# Side-chain substitutions in a minibinder designed against RecO

The starting design was a largely helical, 93-residue minibinder modelled against the DNA repair protein RecO from Bacillota. All structures and binding effects described here were computed, and none is an experimental finding.

Target sequence (possibly a single domain): MGVNVKGLILKEQNIGENDKLVTVLTDSLGVLRAFVRGAKKLNSKKQSATGLLCYSKLSLYKTKDSYIIEEAESIESFFGLRNDIEKLSLAQYFCDIAFELSPKEDDATDFLRVVLNSLYFLANGKRPPLLLKAITELRLVSLAGYMPNLIACERCGAFETPIMYFDMERGLLYCDNCADENALFPLEIGVVSAMRHIVFAKIDILYNFKLSPEASEDLSYITEKYLASKTDRPFKTLDFYYSVKD

Starting binder: MDHKLFIEFLNLLGKLMRKYKKNKDSPKNKKIKKLIDKTIKFLKKYHPEYIEDFLEDYEEDNIPPWYDDDEDDDLDEDELEEILKELLKKAAQ

Co-folded model of the target and the binder:
């Protein structure tokens, strides 16, 4: 059965001499795996449009057991990522998060748009990488069903105190009067406001806010820990990013 | 005002600004501009520095080429005005 999708290549691996197997985050079919026949031939249009981190229009044919990419047309290759090891490592981490959290055999348009936009801003250098990391972590984990409750203090309903306390395990927020000493992470109100922006903003303004470098570090720490608390595996791509960062 | 409601205003502002930019020469842009100005004035009462940073950053941003402009075409300026009125009503409660 033939179907057309737009998809981002999250992974690729060689199969035999001329073929490959790719993992694709698609708009309408979620994460899937597909074979690419003849991708290794010189100047193959399918080779260039089905490479790692390529966003492409894909014509898929479903067999009983698998997908086959019949046609591929590149939309965006994210050239700015490929000559910068820090950007490339962070981009692969975004692909790992997307693979872990995105639906399979179901619409994943919202997940795809977040990953694509994060990669776009990373590639063009318009946003600090650490901020893009935090946005991507918190937004994708929220889309996956783990949205933290950031509206108000869980105990008393206060919207803001200069410091608020985040319970990473439960995804709950407490004001400075209600927090106790158990396993809560203190956040300046500016970091809490950034988290609220990430969770509540529409995609078109998701990236439109600023933080100091110090606040960005605090945000990135909390979003990383929160994502880790909701997944059962470490990300080797994150470890590599930290090893090459700077 | 709670911060979720503030972000709902910001979402509306972003939608208005995209529509204004897309409809550059349309007579409908006079009404859209008035809605933008009213929304900005209201929001600056609560977080003036945040709004100033947002506007500066939005003007400098490159829009990804796969951005779906069809979302803007779903709502006309009268529908957007009604959304602003409902948000202002919520903020007054």
């Amino acid at each position: 059965m033939g179907v057309n999708v737009k998809g981002l290549i999250l992974k690729e691996q060689n199969i035999g001499e001329n073929d490959k197997l790719v993992t694709v985050l698609t708009d309408s079919l979620g994460v899937l795996r597909a074979f690419v026949r003849g991708a290794k031939k010189l100047n193959s249009k399918k080779q260039s449009a089905t490479g790692l981190l390529c966003y492409s229009k894909l014509s898929l044919y479903k067999t009983k057991d698998s997908y086959i990419i019949e046609e591929a047309e590149s939309i965006e290759s994210f050239f700015g990522l490929r000559n910068d090891i820090e950007k490339l490592s962070l981009a692969q981490y975004f692909c790992d998060i997307a693979f872990e959290l995105s639906p399979k055999e179901d619409d994943a348009t919202d997940f795809l748009r977040v990953v694509l936009n994060s990669l776009y801003f990373l590639a063009n250098g318009k946003r600090p990488p650490l901020l893009l990391k935090a946005i991507t972590e918190l937004r994708l984990v929220s889309l996956a069903g783990y949205m933290p409750n950031l509206i108000a203090c869980e105990r008393c309903g206060a919207f803001e105190t200069p410091i608020m306390y985040f319970d990473m395990e439960r995804g709950l927020l407490y004001c400075d009067n209600c927090a106790d000493e158990n396993a809560l992470f203190p956040l300046e109100i500016g970091v809490v406001s950034a988290m609220r922006h990430i969770v509540f903003a529409k995609i078109d303004i998701l990236y439109n806010f600023k933080l100091s470098p110090e606040a960005s570090e605090d945000l990135s720490y909390i979003t990383e820990k929160y994502l880790a608390s909701k997944t059962d595996r470490p990300f080797k791509t994150l470890d590599f990013y930290y090893s090459v960062k700077d | 005002m709670d911060h979720k409601l503030f972000i709902e205003f910001l979402n509306l502002l972003g939608k208005l600004m995209r529509k204004y930019k897309k409809n550059k020469d349309s007579p409908k842009n006079k009404k859209i501009k008035k809605l933008i100005d009213k929304t900005i004035k209201f929001l600056k009462k609560y977080h003036p520095e945040y709004i100033e940073d947002f506007l500066e950053d939005y003007e400098e941003d490159n829009i990804p080429p796969w951005y779906d402009d069809d979302e803007d075409d779903d709502l006309d300026e009268d529908e957007l005005e009604e959304i602003l009125k409902e948000l202002l009503k919520k903020a007054a409660q």

Binder helix 1 lay along target Arg196 to Ile205, with Ile7 in a nonpolar contact, Asn11 hydrogen-bonded to the target backbone and Arg18 paired with target Asp204. From helix 3, Tyr50 hydrogen-bonded to target His197, and Phe54 rested on target Ile205 and Asn208. The binder's Glu56, Asp57 and Asp61 formed salt bridges with target Lys210 or Arg127. In helix 4, Trp66 sat among target Tyr55, Glu76, Phe78, Leu116 and Tyr120.

Each mutant carried two substitutions and was compared with the parent sequence, meaning the best design up to that point.

## The loop after helix 3 and its partner sites

The predicted affinity conferred by H3Y and N62S trailed that of the parent sequence. In helix 1, Tyr3 kept the histidine's contact with target Arg196 and added Ser193, while Ser62, like the asparagine, only grazed the target. Binder Leu10 left target Ile205, but these small changes offered no clear explanation.

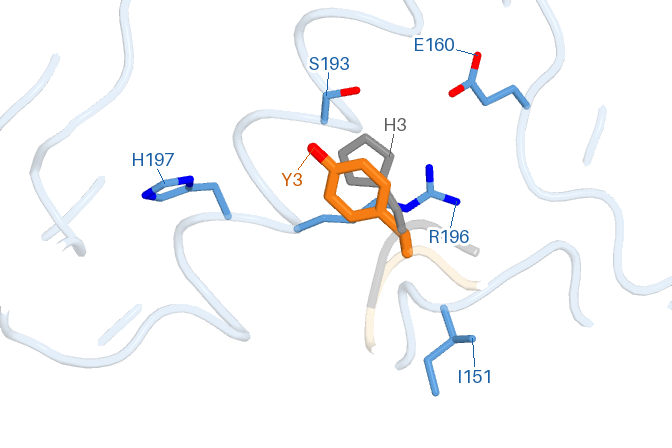
H3Y near target Ser193 and Arg196, with the old side chain in gray, the new one in orange and target residues in blue. Throughout, dashed lines are the polar contacts of just the one model drawn; the text counts only contacts that most of the models share.

For the D61W/N62Y mutant, binding was expected to be far weaker than the parent's. Trp61 gave up target Phe121 and the Arg127 salt bridge for Ile205 and Asn208, and Tyr62 settled against target Tyr120 and Lys126. The new aromatic contacts may have been a poor exchange for the charge pair.

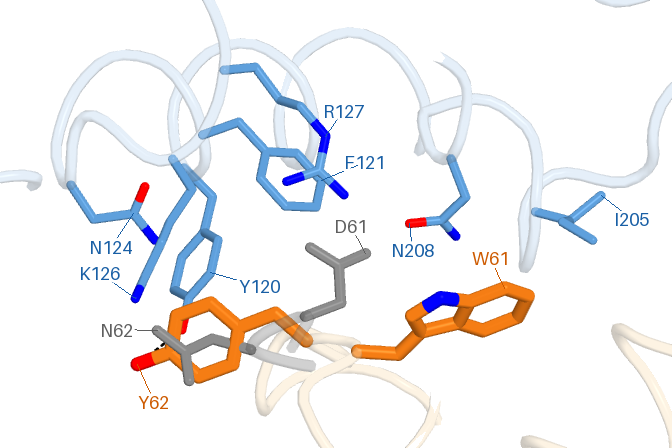
D61W and N62Y among target Tyr120, Phe121, Lys126, Arg127, Ile205 and Asn208.

In brief, D57N with P64R was predicted to worsen binding. Asn57 touched target Lys210 but lost the aspartate's bonds to Arg127 and Asn208. Arg64 retained the proline's contacts, reached target Phe121 and hydrogen-bonded to Asn117. Both substitutions made the binder less negative near a basic surface, which may have contributed.

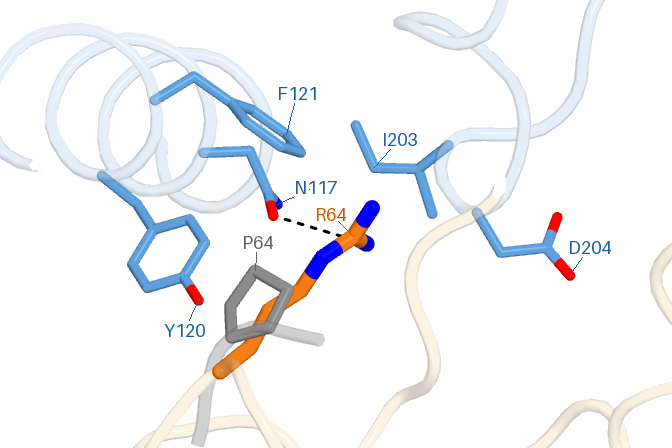
P64R beside target Asn117, Tyr120 and Phe121.

The modelled affinity with P64T and E71Y roughly equalled the parent's. Thr64 kept target Asn117 but not Tyr120, and Tyr71 lost the glutamate's salt bridge to target Arg113. Neither lost contact appeared essential.

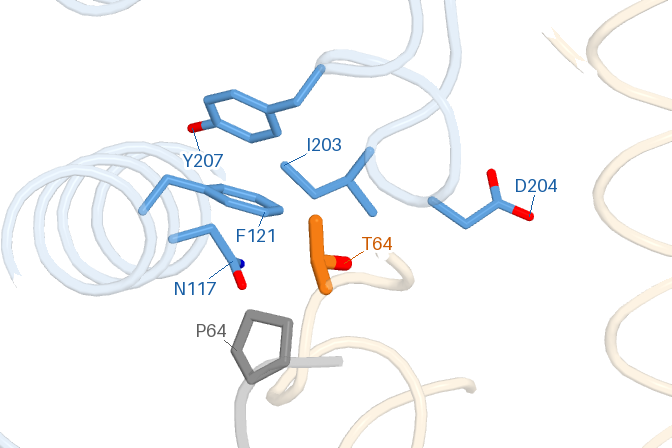
P64T near target Asn117 and Phe121, with the old binder laid onto the new pose.

For Y50P with D61A, much weaker binding was expected. No reliable pose emerged. The substitutions removed the groups that had bonded to target His197 and Arg127, and proline may also have disturbed helix 3.

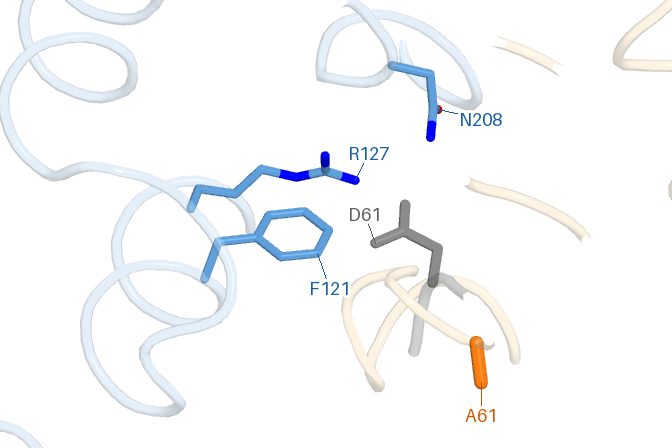
D61A near target Phe121, Arg127 and Asn208, with the mutant laid onto the earlier design's pose.

## Helices 1 and 3 and the adjoining loops

The prediction for I7L with Y50M was poorer binding. Leu7 traded target His197 and Phe200 for Ile205 while keeping Ala201, and Met50 lacked the hydroxyl that had bonded to target His197. The binder shifted and lost several N-terminal contacts, suggesting that one or both original residues had helped to seat it.

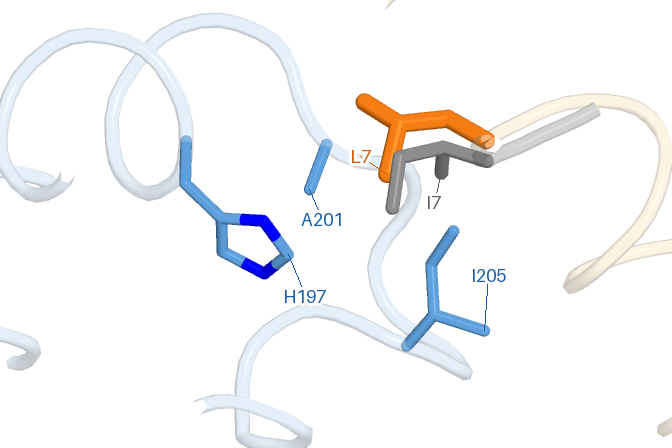
I7L near target His197, Ala201 and Ile205, with the old binder laid onto the new pose.

The computed affinity with F54V and I63R fell far below the parent's. Val54 kept target Asn208 but no longer reached Ile205. Arg63, at a loop position with no stable target contact before, made a backbone hydrogen bond to target Tyr120. Valine may have been too small, or the loop may have needed its isoleucine.

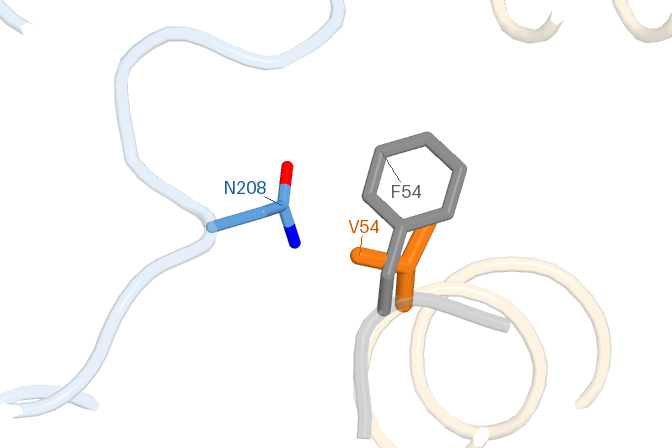
F54V beside target Asn208, with the old binder laid onto the new pose.

For the D2E/N62D mutant, binding was expected to be on par with the parent's. Glu2 lay against target Phe159 as the aspartate had. Asp62 engaged target Tyr120 and Lys126 more closely and hydrogen-bonded to Asn124. Salt bridges appeared elsewhere, but the loss of binder Asp57's bond to target Asn208 may have offset such gains.

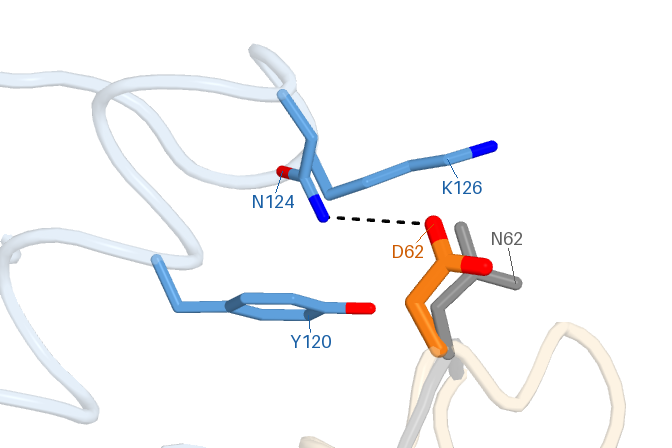
N62D with target Tyr120, Asn124 and Lys126.

In short, E56Y with D57H was predicted to change little. Both helix 3 salt bridges disappeared, but Tyr56 lay against target Lys210, and His57 against target Arg127 and Asn208 to Lys210. Packing apparently could stand in for charge pairing here.

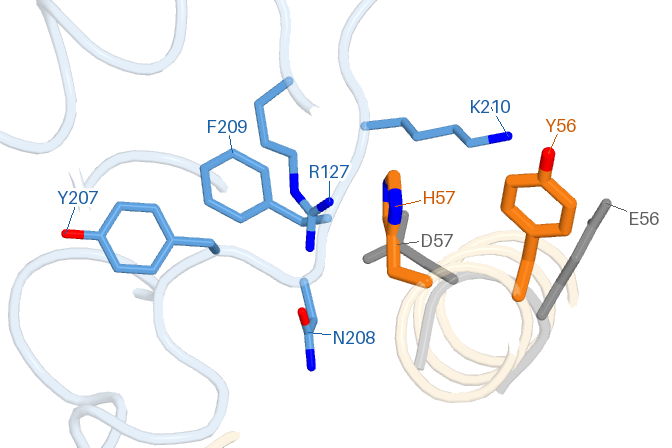
E56Y and D57H facing target Arg127 and Tyr207 to Lys210.

The predicted affinity conferred by F54Y and E56P lagged far behind the parent's. In a shifted pose, Tyr54 left target Ile205 and Asn208 for a site around His197, to which it hydrogen-bonded, and Pro56 lost the salt bridge to target Lys210. Proline lacks the amide hydrogen a helix needs, so distortion was a plausible cause, as was the added hydroxyl.

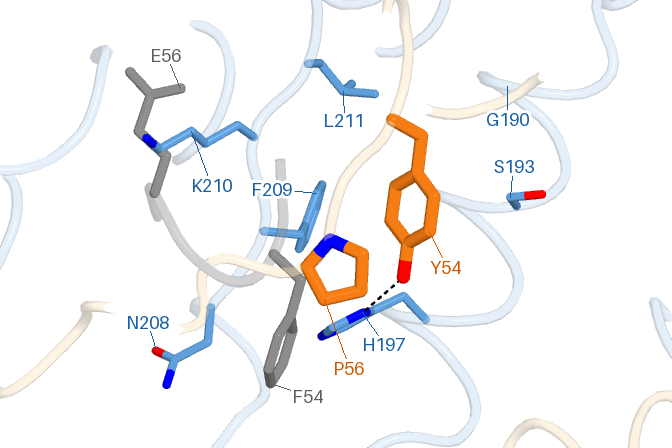
F54Y and E56P near target Ser193, His197 and Asn208 to Leu211, with the old binder laid onto the new pose.

For H3D with P64L, binding was expected to match the parent's approximately. Asp3 gained a salt bridge to target Arg196 and a hydrogen bond to Ser193, but approached the like-charged Glu160, so attraction and repulsion may have cancelled. Leu64 preserved the proline's contacts with target Asn117 and Tyr120.

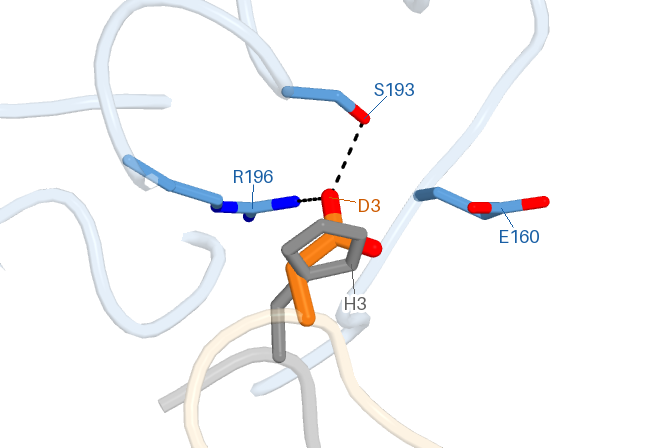
H3D with target Glu160, Ser193 and Arg196.

In sum, K4Y with K15R was predicted to weaken binding. Tyr4 added target Phe159, Arg196 and a bond to the Leu150 backbone to the lysine's contacts. Arg15, replacing a lysine that had hardly met the target, brought positive charge near target Lys202. That repulsion, and the loosening of binder Asn11 and Arg18, may have outweighed the gains.

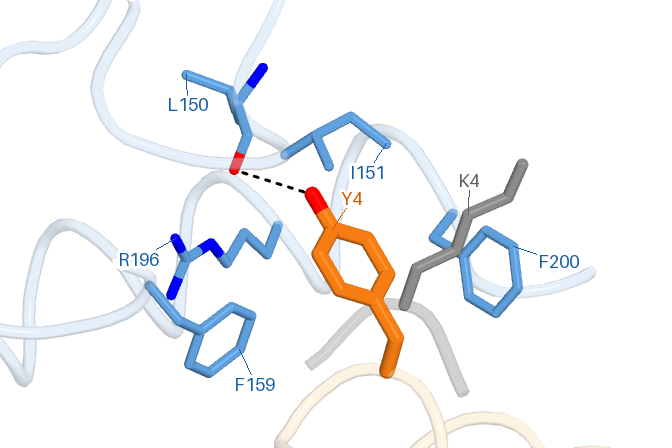
K4Y among target Leu150, Ile151, Phe159, Arg196 and Phe200.

The modelled affinity with L10V and Y58H was far lower than the parent's. Val10 still touched target Ile205, and His58 hydrogen-bonded to target Asn208, which the tyrosine had only brushed. Binder Asn11 and Asp57 each lost a hydrogen bond. The two smaller side chains may have supported helices 1 and 3 less well.

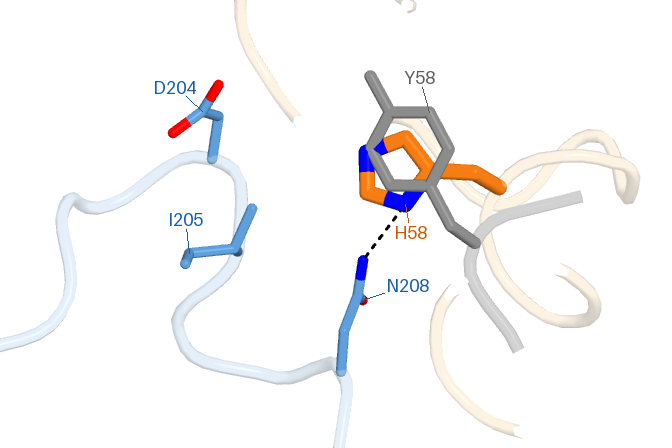
Y58H near target Asp204, Ile205 and Asn208.

For the F54A/D61Y mutant, far weaker binding was expected, and no dependable pose was found. Alanine removed the ring that had covered target Ile205 and Asn208, and tyrosine removed the charge that had paired with target Arg127. Both positions had already changed in mutants with large predicted losses.

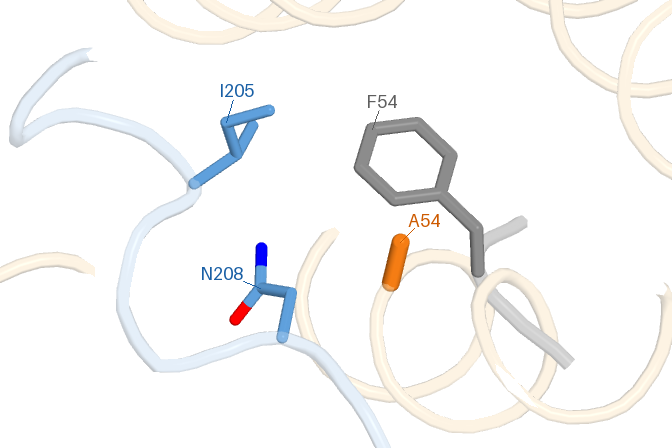
F54A with target Ile205 and Asn208.

Put briefly, D2N with D57Q was predicted to improve binding. Asn2 stayed on target Phe159. Gln57 replaced the aspartate's bonds with packing against target Arg127, Asn208 and Lys210 and a hydrogen bond to the Phe209 backbone. Binder Tyr50 also gained packing on target His197 and Phe209. Glutamine's extra reach over asparagine may have mattered, although the two substitutions were not tested separately. This mutant became the parent sequence.

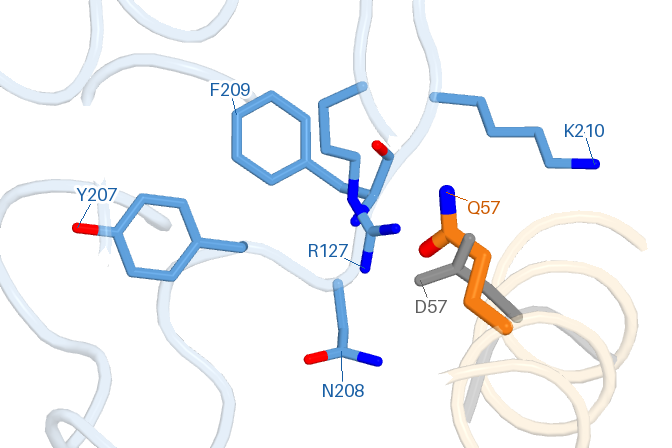
D57Q facing target Arg127 and Tyr207 to Lys210.

The predicted affinity conferred by F54I and Y58W exceeded that of the new parent. Ile54 kept target Asn208 but not Ile205, and Trp58, like the tyrosine, scarcely touched Asn208. Binder His3 gained target Ile151 and Phe159, while Lys4 lost its packing. Local contacts did not explain the improvement. Because Val54 had also lost Ile205, with the opposite outcome, the difference may have lain in packing within the binder. Both substitutions were carried forward.

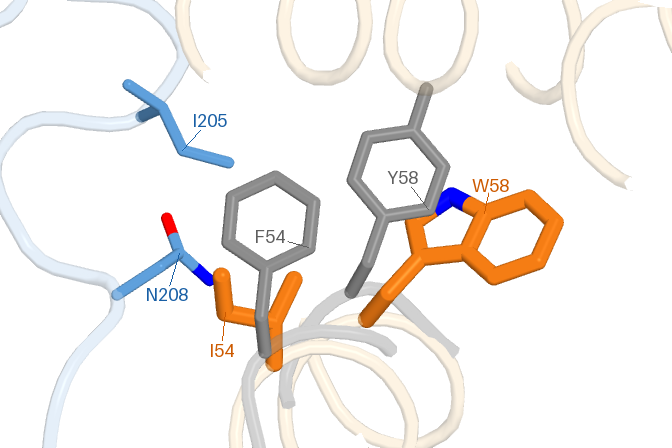
F54I and Y58W near target Ile205 and Asn208.

## Helices 2 and 4

For F42V with D69S, binding was expected to be much weaker than the parent's. Position 42, in helix 2, had no lasting target contact in either form, so the smaller valine may have undermined the fold. In helix 4, Ser69 lost the aspartate's salt bridge to target Lys6.

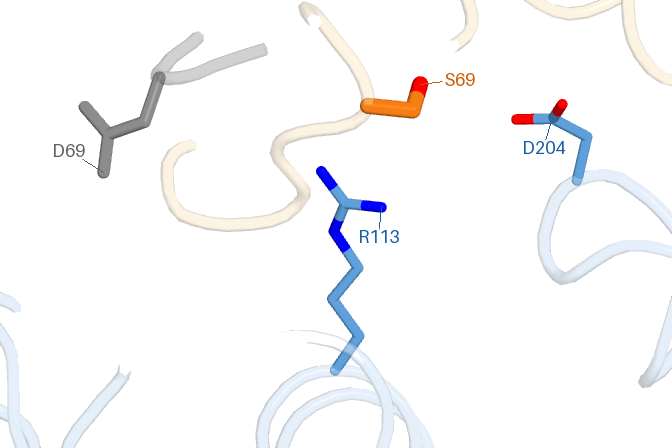
D69S with target Arg113 and Asp204, the old binder laid onto the new pose.

The prediction for L43A with D68F was far poorer binding. Neither position held a steady target contact before or after, yet binder His3 lost target Ile151 and Phe159. The effect was presumably indirect, perhaps through a cavity at helix 2 or an ill-placed nonpolar ring in helix 4.

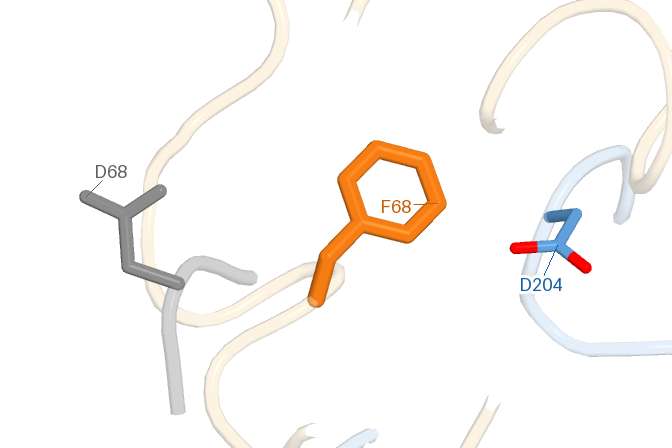
D68F with target Asp204, the old binder laid onto the new pose.

## The resulting complex

The best design carried D2N, F54I, D57Q and Y58W. It had a confidently modelled interface and was predicted to bind far better than the starting design.

Final binder: MNHKLFIEFLNLLGKLMRKYKKNKDSPKNKKIKKLIDKTIKFLKKYHPEYIEDILEQWEEDNIPPWYDDDEDDDLDEDELEEILKELLKKAAQ

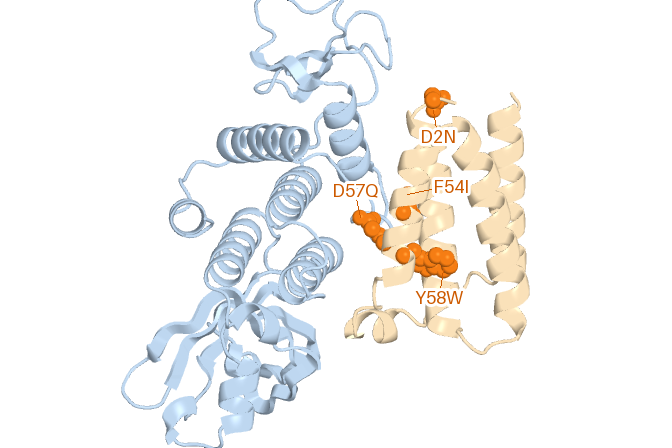
The whole final complex, with the target in pale blue, the binder in pale orange and side chains that differ from the start as orange spheres.

## What the RecO surface favored

The predictions favored keeping Asp61 against target Arg127 and Phe121, and Tyr50 against target His197. Every mutant that replaced either was predicted to bind less well, although each carried a second substitution. Along target Asn208 to Lys210, they favored neutral, polar glutamine at binder position 57 and nonpolar isoleucine at 54, the latter together with tryptophan at 58.

In helix 1, the favored design held nonpolar Ile7 and Leu10 against target Phe200 and Ile205. Binder Asn11, bonded to the target Lys202 backbone, Arg18, paired with target Asp204, and Trp66, in its largely aromatic site, were never substituted, so their importance was inferred from contacts alone. Acidic residues at binder positions 69 and 70 complemented target Lys6 and Arg113, while positions 2 and 64 tolerated some variation.

The predictions disfavored mutants with proline in helix 3, arginine near target Lys202, alanine, valine or tyrosine at position 54, or smaller side chains at positions 10, 42, 43 and 58. Additional contacts alone were a poor guide, and seemed most useful when the binder's fold and existing anchors were preserved.